# Fitting a nanobody to bacterial ribosomal protein bS6

This site on the bacterial small ribosomal subunit protein bS6 posed a mixed chemical problem. Its strands and an adjoining loop displayed hydrophobic side chains among charged ones, so a binder had to cover greasy surface while accommodating both acidic and basic neighbours. All structures and binding effects described here were inferred by computation, not observed.

Target sequence: MNKYEAMFIVNPDLPEEERKALFGQINDAVIKNKGAVSQSAVWSEKRKLIFAIKKHQEGVFYLINFNLDPEAITELGRIYKLNENILRVLMLKVK

Starting nanobody (VHH): QVQLQESGGGLVQAGGSLRLSCTTSGFADSRTAYSWFRQAPGEEREFVGAIIGSGEPIDYADSVKGRFTISRDNAKNTFYLQMNSLKTEDTAVYYCAKGDFRNLFLGDEGYDYWGQGTQVTVSS

Predicted complex (target, then binder):
């Protein structure tokens, strides 16, 4: 298993309940791919983006730290790209 | 001290290729993002793409996807922008920039250091 850190930019217009559910879905995708989430937090509340993403000028930043087998990282990325409310995901391997 | 220095700009025909270099004073930790931006006359600075300190590209602007590739050479403390299938719309001053990957999509405030810029001109 490798250690990863991922920044999610999510739809800023979600009602609070739906935003909480989305964070749960983000974490659950890691678990369903046999990983484990070690930390999660809102990195930044709604912030202006350097360019519009999926017609949004702002985004909410959600950060997770997790462990996952490197062979599962591509599939995890595909799962996140299918979610309309995830505007961007950036994943990096932590040393 | 000079943190970032671009080179490799010039005049190129449409359809051609050019490789830009950005020499750093050293690659920082794994959270550091190294990005390319460009600015055409009268326009705001535009994100082109970024690479994180672990060496994998993160993202590219839609206008350059499939045509531009970012890479790095740790031995030379240099990261590159390989530009293929150039269009006249790619004409701009190209800048490299350095910041924390968690701030990658924030405006200019997300980047701590900027290069001086190198001109790329694509003629028809």
């Amino acid at each position: 298993m490798n250690k990863y850190e991922a920044m999610f930019i999510v739809n800023p217009d979600l009602p609070e309940e739906e935003r909480k559910a989305l964070f749960g879905q983000i974490n659950d995708a890691v678990i369903k791919n046999k990983g484990a989430v070690s930390q999660s937090a809102v990195w930044s509340e709604k912030r202006k983006l350097i360019f519009a993403i999926k017609k949004h000028q702002e985004g909410v930043f959600y950060l997770i730290n997790f462990n996952l087998d490197p062979e599962a990282i591509t599939e995890l990325g595909r799962i996140y790209k299918l979610n309309e409310n995830i505007l961007r995901v950036l994943m990096l391997k932590v040393k | 001290q000079v943190q970032l220095q671009e080179s490799g700009g010039g005049l190129v025909q449409a359809g051609g290729s050019l490789r830009l270099s950005c020499t750093t004073s050293g690659f920082a930790d794994s959270r550091t993002a190294y990005s390319w931006f460009r600015q055409a006359p009268g326009e705001e600075r535009e994100f082109v793409g970024a690479i994180i300190g672990s060496g994998e590209p993160i993202d590219y602007a839609d206008s350059v996807k499939g045509r531009f590739t970012i890479s790095r050479d740790n031995a030379k403390n240099t990261f590159y922008l390989q530009m293929n299938s150039l269009k006249t719309e790619d004409t701009a001053v190209y800048y490299c920039a350095k910041g924390d990957f968690r701030n990658l999509f924030l405006g200019d405030e997300g980047y701590d250091y900027w290069g001086q810029g190198t001109q790329v001109t694509v003629s028809s």

Numbering runs sequentially along each chain, not by an antibody scheme. Initially, the binder's CDR3 loop lay across the target's strands and loop, supported by CDR2 and framework contacts. Binder Arg31, Asp59 and Glu109 formed salt bridges with target Glu5, Arg88 and Arg47, respectively.

Every mutation was in the binder. Each step was built on and compared with the current lead, beginning with the starting nanobody.

## Step 1: p.Arg102Gly

Arg102, in CDR3, lay against target Met7, Trp43 and Leu63. With glycine there, the variant underperformed in silico and could not be placed reliably. Removing the side chain probably left that hydrophobic patch uncovered, with nothing to compensate.

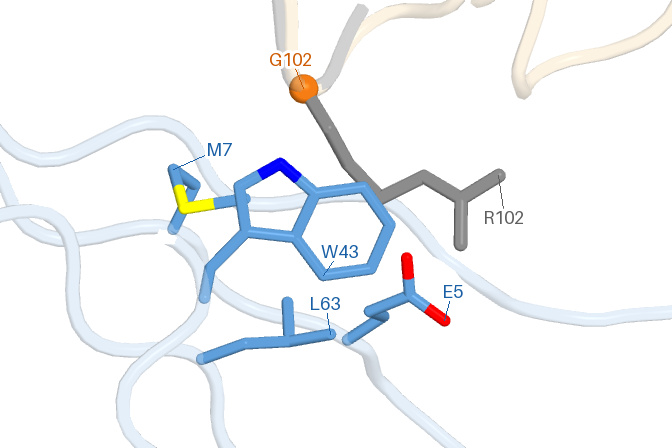
Binder p.Arg102Gly, with the old side chain gray, the new residue orange, and target Glu5, Met7, Trp43 and Leu63 blue. In every panel, a dashed line is a polar contact in that particular model; some don't hold up in repeat predictions, and the text doesn't count them.

## Step 2: p.Phe101Ile and p.Asn103Trp

In CDR3, Phe101 contacted target Glu5, Leu90 and Leu92, while Asn103 grazed target Trp43. The calculation disfavored this pair of mutations.

Ile101 kept both leucines but lost Glu5. Trp103 and binder Leu106 settled against target Trp43 as binder Arg102 left it, and CDR2 lost its contacts with target Leu90 and Leu92. The rearrangement apparently cost more than it gained.

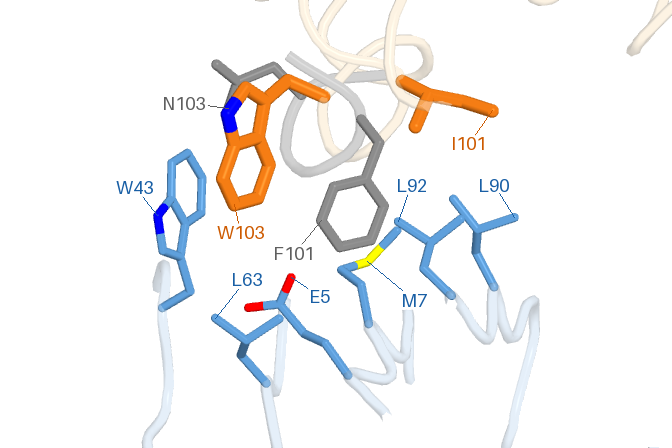
Binder p.Phe101Ile and p.Asn103Trp beside target Glu5, Trp43, Leu90 and Leu92.

## Step 3: p.Phe101Val and p.Arg102Ile

The original CDR3 neighbours together covered target Glu5, Met7, Trp43, Leu63, Leu90 and Leu92. By the model, the variant was far less likely to bind. No dependable pose emerged; two shorter, beta-branched side chains may have been unable to span that surface.

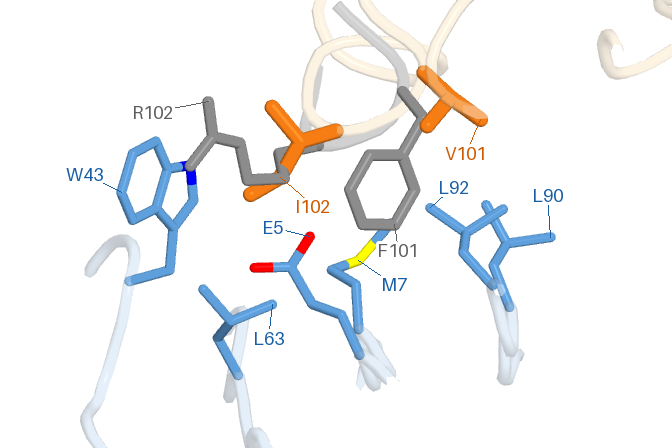
Binder p.Phe101Val and p.Arg102Ile with target Met7, Trp43, Leu90 and Leu92.

## Step 4: p.Arg102Val and p.Leu106Asp

Arg102 covered the patch around target Met7, and CDR3 Leu106 touched target Arg47 and Phe61. The variant performed about as well as the current lead in silico and was not carried forward.

Val102 retained target Met7 and Trp43 but lost Leu63. Asp106 kept leucine's partners and added a salt bridge to Arg47, while binder Gly107 gained a backbone hydrogen bond with target Lys48. These polar gains plausibly offset the lost packing.

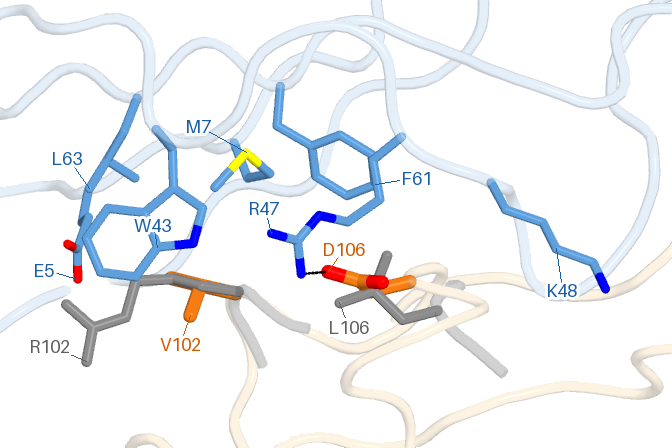
Binder p.Arg102Val and p.Leu106Asp near target Met7, Trp43, Arg47 and Phe61.

## Step 5: p.Arg102Trp

Tryptophan replaced the arginine resting on target Met7, Trp43 and Leu63. The calculation disfavored it and left the binding geometry uncertain. A rigid indole may fit poorly where a flexible chain could lie, even on a hydrophobic patch.

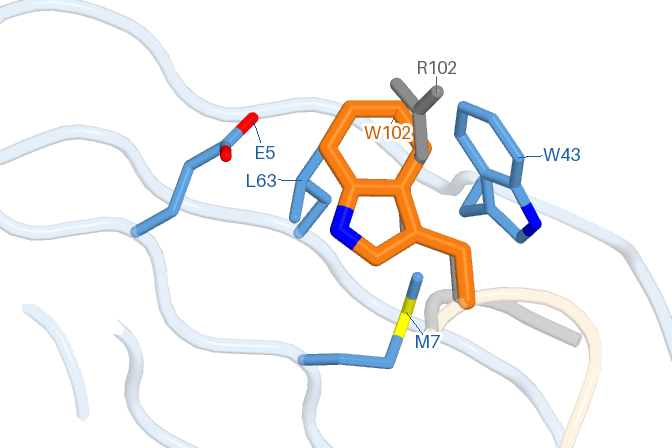
Binder p.Arg102Trp among target Glu5, Met7, Trp43 and Leu63.

## Step 6: p.Arg102Gly and p.Leu106Trp

This step removed the arginine over target Met7, Trp43 and Leu63 and enlarged the leucine beside target Arg47 and Phe61. The model rated binding about equally likely, so the current lead stayed.

Gly102 made only glancing contacts, but Trp106 reached target Trp43 and Ser44 as well as Arg47 and Phe61. Since glycine alone had underperformed, the tryptophan appeared to compensate, perhaps by covering Trp43 from another position.

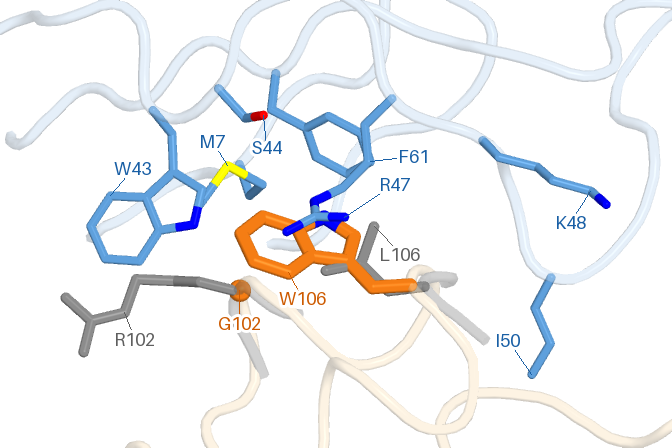
Binder p.Arg102Gly and p.Leu106Trp with target Trp43, Ser44, Arg47 and Phe61.

## Step 7: p.Arg31Glu and p.Phe105Ser

CDR1 Arg31 paired with target Glu5. CDR3 Phe105 nestled among target Ile9, Ile50, Phe51, Arg88 and Leu90, with a backbone hydrogen bond to Ile50. The double mutant underperformed severely in silico, without a credible pose. Charge repulsion and an emptied hydrophobic pocket were both plausible causes, and this step could not separate them.

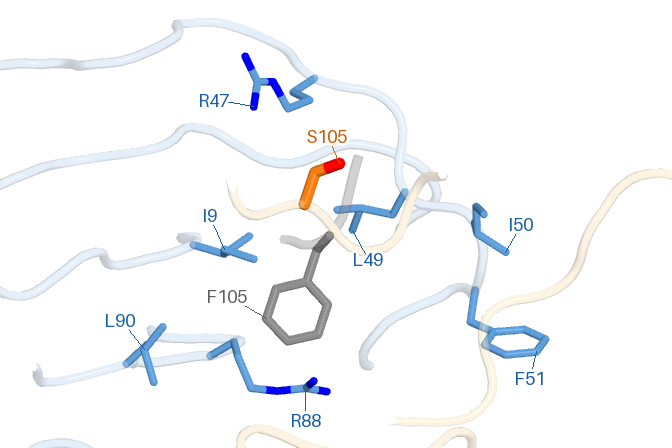
Binder p.Phe105Ser amid target Ile9, Ile50, Phe51, Arg88 and Leu90.

## Step 8: p.Phe101Tyr and p.Phe105Ile

Phe101 bordered target Glu5, Leu90 and Leu92, and Phe105 filled the pocket by target Ile50. Binding became less likely, by the model. With no trustworthy structure for the complex, contacts could not show which mutation was responsible.

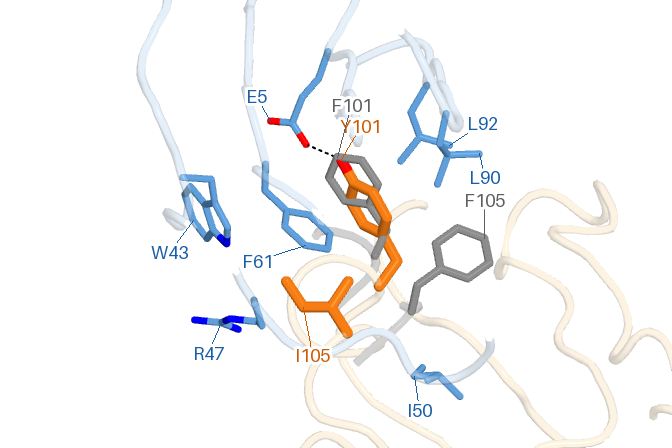
Binder p.Phe101Tyr and p.Phe105Ile near target Glu5, Ile50, Leu90 and Leu92.

## Step 9: p.Ile52Leu and p.Arg102Asn

CDR2 Ile52 touched target Leu92, while Arg102 spanned target Met7, Trp43 and Leu63. This combination was disfavored by the calculation, and its pose was unresolved. Short, polar asparagine may have covered the patch poorly, although its effect was not isolated.

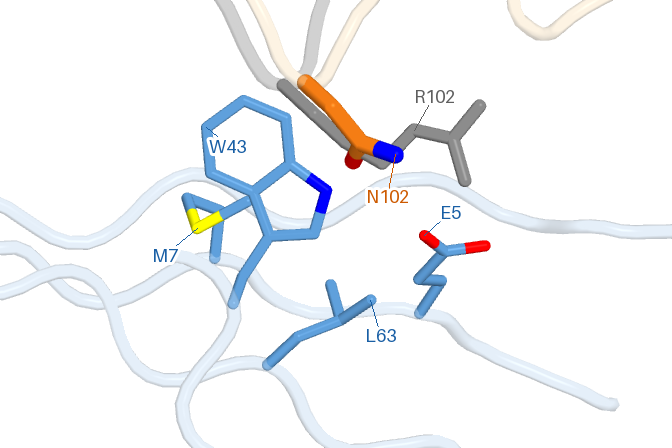
Binder p.Arg102Asn beside target Glu5, Met7, Trp43 and Leu63.

## Step 10: p.Phe101Pro and p.Leu106Tyr

Phe101 sat over target Glu5, Leu90 and Leu92, and Leu106 met target Arg47 and Phe61. In silico, the pair underperformed and gave no reliable bound arrangement. Proline might have distorted CDR3 as well as removing a ring, but tyrosine's share remained unknown.

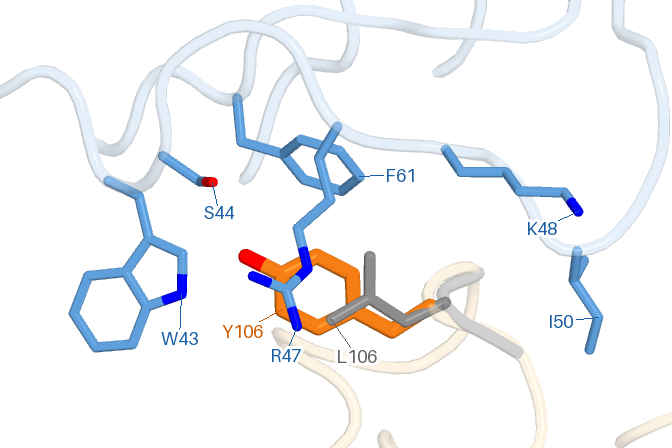
Binder p.Leu106Tyr with target Trp43, Arg47 and Phe61.

## Step 11: p.Phe101Tyr

This mutation added a hydroxyl to the ring touching target Glu5, Leu90 and Leu92. The variant was more likely to bind, by the model, and became the current lead.

Tyr101 hydrogen-bonded to target Glu5, kept both leucines and reached Met7. Elsewhere, binder Phe47 gained target Ile50, and binder Leu104 lost target Leu90. Tyrosine probably suited this boundary by offering a ring to the hydrophobic surface and a donor to the carboxylate. In hindsight, that implicated Ile105 in step 8.

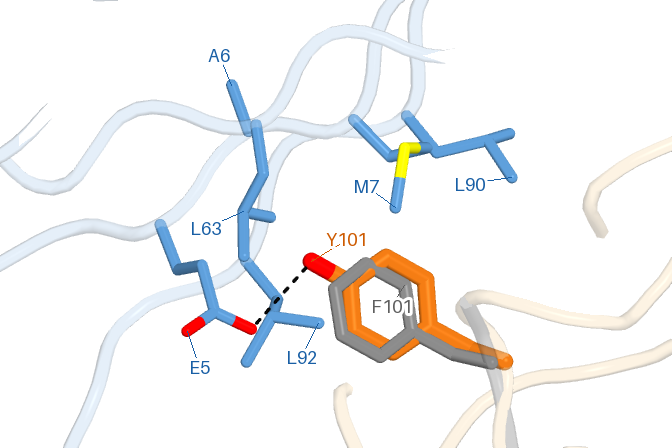
Binder p.Phe101Tyr beside target Glu5, Met7, Leu90 and Leu92.

## Step 12: p.Arg31Trp and p.Arg102Val

Arg31 supplied the salt bridge to target Glu5, and Arg102 covered target Met7, Trp43 and Leu63. The calculation strongly disfavored replacing both and produced no convincing pose. Valine had been tolerated alongside Asp106, so the lost salt bridge, uncompensated shortening at position 102, or both could have been responsible.

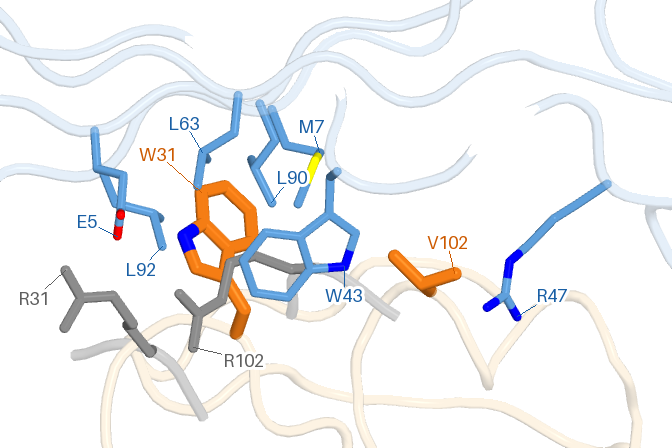
Binder p.Arg31Trp and p.Arg102Val with target Glu5, Met7, Trp43 and Leu63.

## Step 13: p.Phe105Met and p.Gly107Ile

Phe105 occupied its pocket between the target's loop and strands, while CDR3 Gly107 only brushed target Ile50. The variant underperformed the current lead in silico.

Met105 gained target Ile53 and Phe61 but lost Arg88 and Leu90. Ile107 contacted target Lys48 and Ile50, with a backbone hydrogen bond to Lys48. These additions may not have repaid the loss of the aromatic ring or of glycine's flexibility.

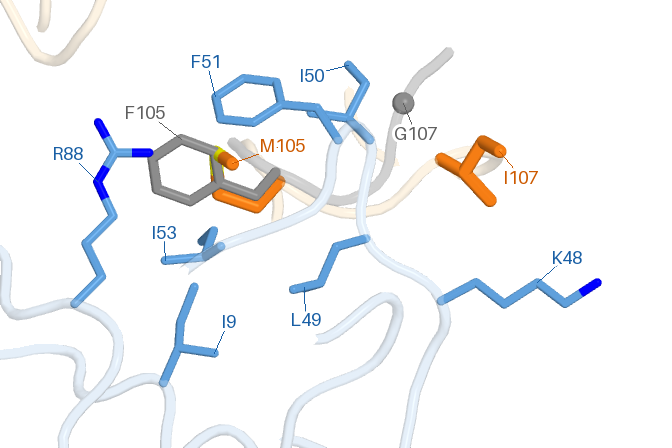
Binder p.Phe105Met and p.Gly107Ile near target Lys48, Ile50, Phe51 and Ile53.

## Step 14: p.Phe105Tyr

Tyrosine replaced the phenylalanine surrounded by target Ile9, Ile50, Phe51, Arg88 and Leu90. The calculation showed no clear preference, and the current lead was retained.

Tyr105 lost its packing against Ile50 but kept the backbone hydrogen bond and its other partners, while binder Leu104 regained target Leu90. The pocket seemed to accept either ring.

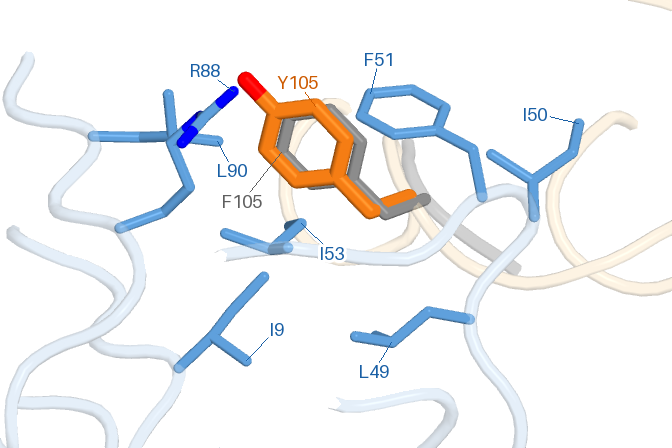
Binder p.Phe105Tyr among target Ile9, Ile50, Phe51, Arg88 and Leu90.

## Step 15: p.Ser30Met and p.Phe105Tyr

CDR1 Ser30 skimmed target Leu92 and Lys93, and Phe105 still filled the pocket by target Phe51. Together, the mutations outperformed the current lead in silico, and both were carried forward.

Met30 reached target Val94. Tyr105 made the same contacts as in step 14, plus target Ile53. Because tyrosine alone had been neutral, methionine's longer hydrophobic reach was the likelier source of the gain, though the two may have cooperated.

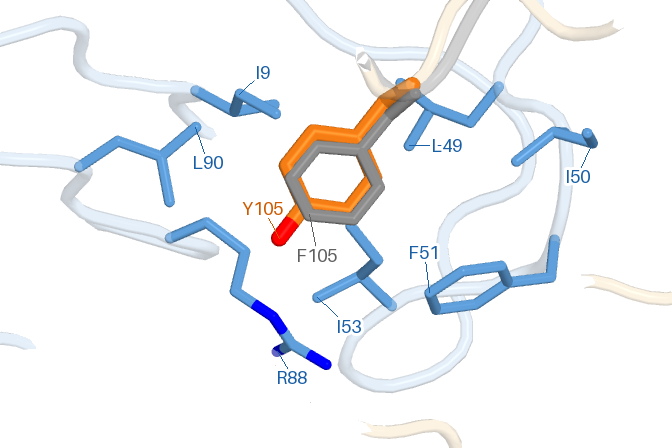
Binder p.Phe105Tyr with target Ile9, Phe51, Ile53, Arg88 and Leu90.

## Step 16: p.Ile52Glu and p.Tyr105Asn

Ile52 now scarcely reached target Leu92, whereas Tyr105 engaged target Ile9, Phe51, Ile53, Arg88 and Leu90. The model judged this variant far less likely to bind and could not position it with confidence. Losing the ring, placing a charge near a leucine, or both probably undermined hydrophobic packing.

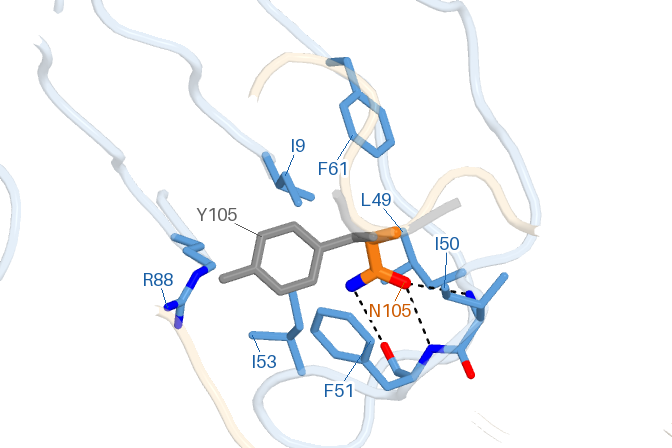
Binder p.Tyr105Asn amid target Ile9, Phe51, Ile53 and Arg88.

## Step 17: p.Ile52Leu and p.Leu104Val

Ile52 made only marginal contact with target Leu92, and CDR3 Leu104 had no persistent target partner. The calculation strongly favored the pair, making this variant the current lead.

Leu52 packed against target Leu92, and binder Ile58 regained target Leu90. Val104 still lacked steady contact. Leucine's different branching may have seated CDR2 better, but an indirect effect of valine on CDR3 could not be excluded.

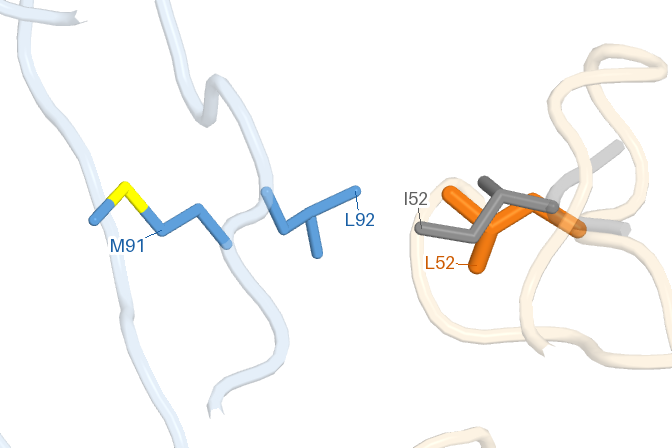
Binder p.Ile52Leu beside target Met91 and Leu92.

## The final design and what the predictions favored

The best design overall combined p.Ser30Met, p.Ile52Leu, p.Phe101Tyr, p.Leu104Val and p.Phe105Tyr. It far outperformed the starting nanobody in silico, with a confidently predicted interface.

Final sequence: QVQLQESGGGLVQAGGSLRLSCTTSGFADMRTAYSWFRQAPGEEREFVGAILGSGEPIDYADSVKGRFTISRDNAKNTFYLQMNSLKTEDTAVYYCAKGDYRNVYLGDEGYDYWGQGTQVTVSS

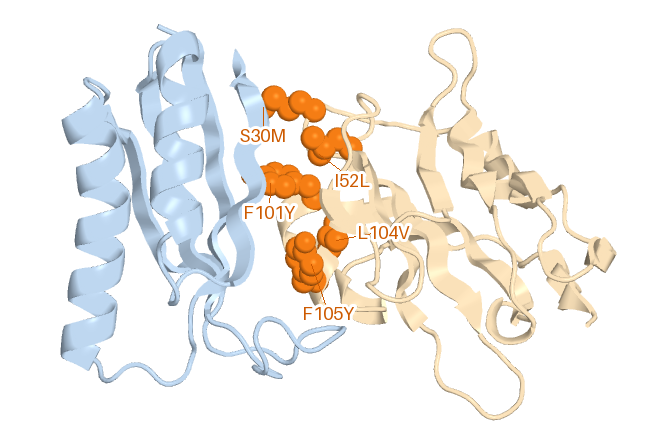
The final complex, with the target pale blue, the binder pale orange and side chains differing from the start as orange spheres.

The predictions favored two aromatic anchors in CDR3. Tyr101 covered target Leu90 and Leu92 while hydrogen-bonding to Glu5. Position 105 accepted phenylalanine or tyrosine beside target Ile9 and Phe51, with a backbone hydrogen bond to Ile50; in the final model, Tyr105 also hydrogen-bonded to target Arg88.

Around these anchors, the favored design placed hydrophobic binder residues on hydrophobic target ones: Met30 on Val94, Leu52 on Leu92, Ile58 on Leu90, and framework Phe37 and Phe47 on Ile50. It also preserved the salt bridges from binder Arg31, Asp59 and Glu109 to target Glu5, Arg88 and Arg47. Binder Arg102 covered target Met7, Trp43 and Leu63 and, in the final model, paired with Glu5 too. Replacing it broke even only alongside aspartate or tryptophan at binder position 106.

The predictions argued against nonaromatic residues at binder positions 101 and 105, losing Arg31, an acid at 52, and uncompensated replacement of Arg102. Only the last warning rested on single mutations, so the others were less firmly tied to one position.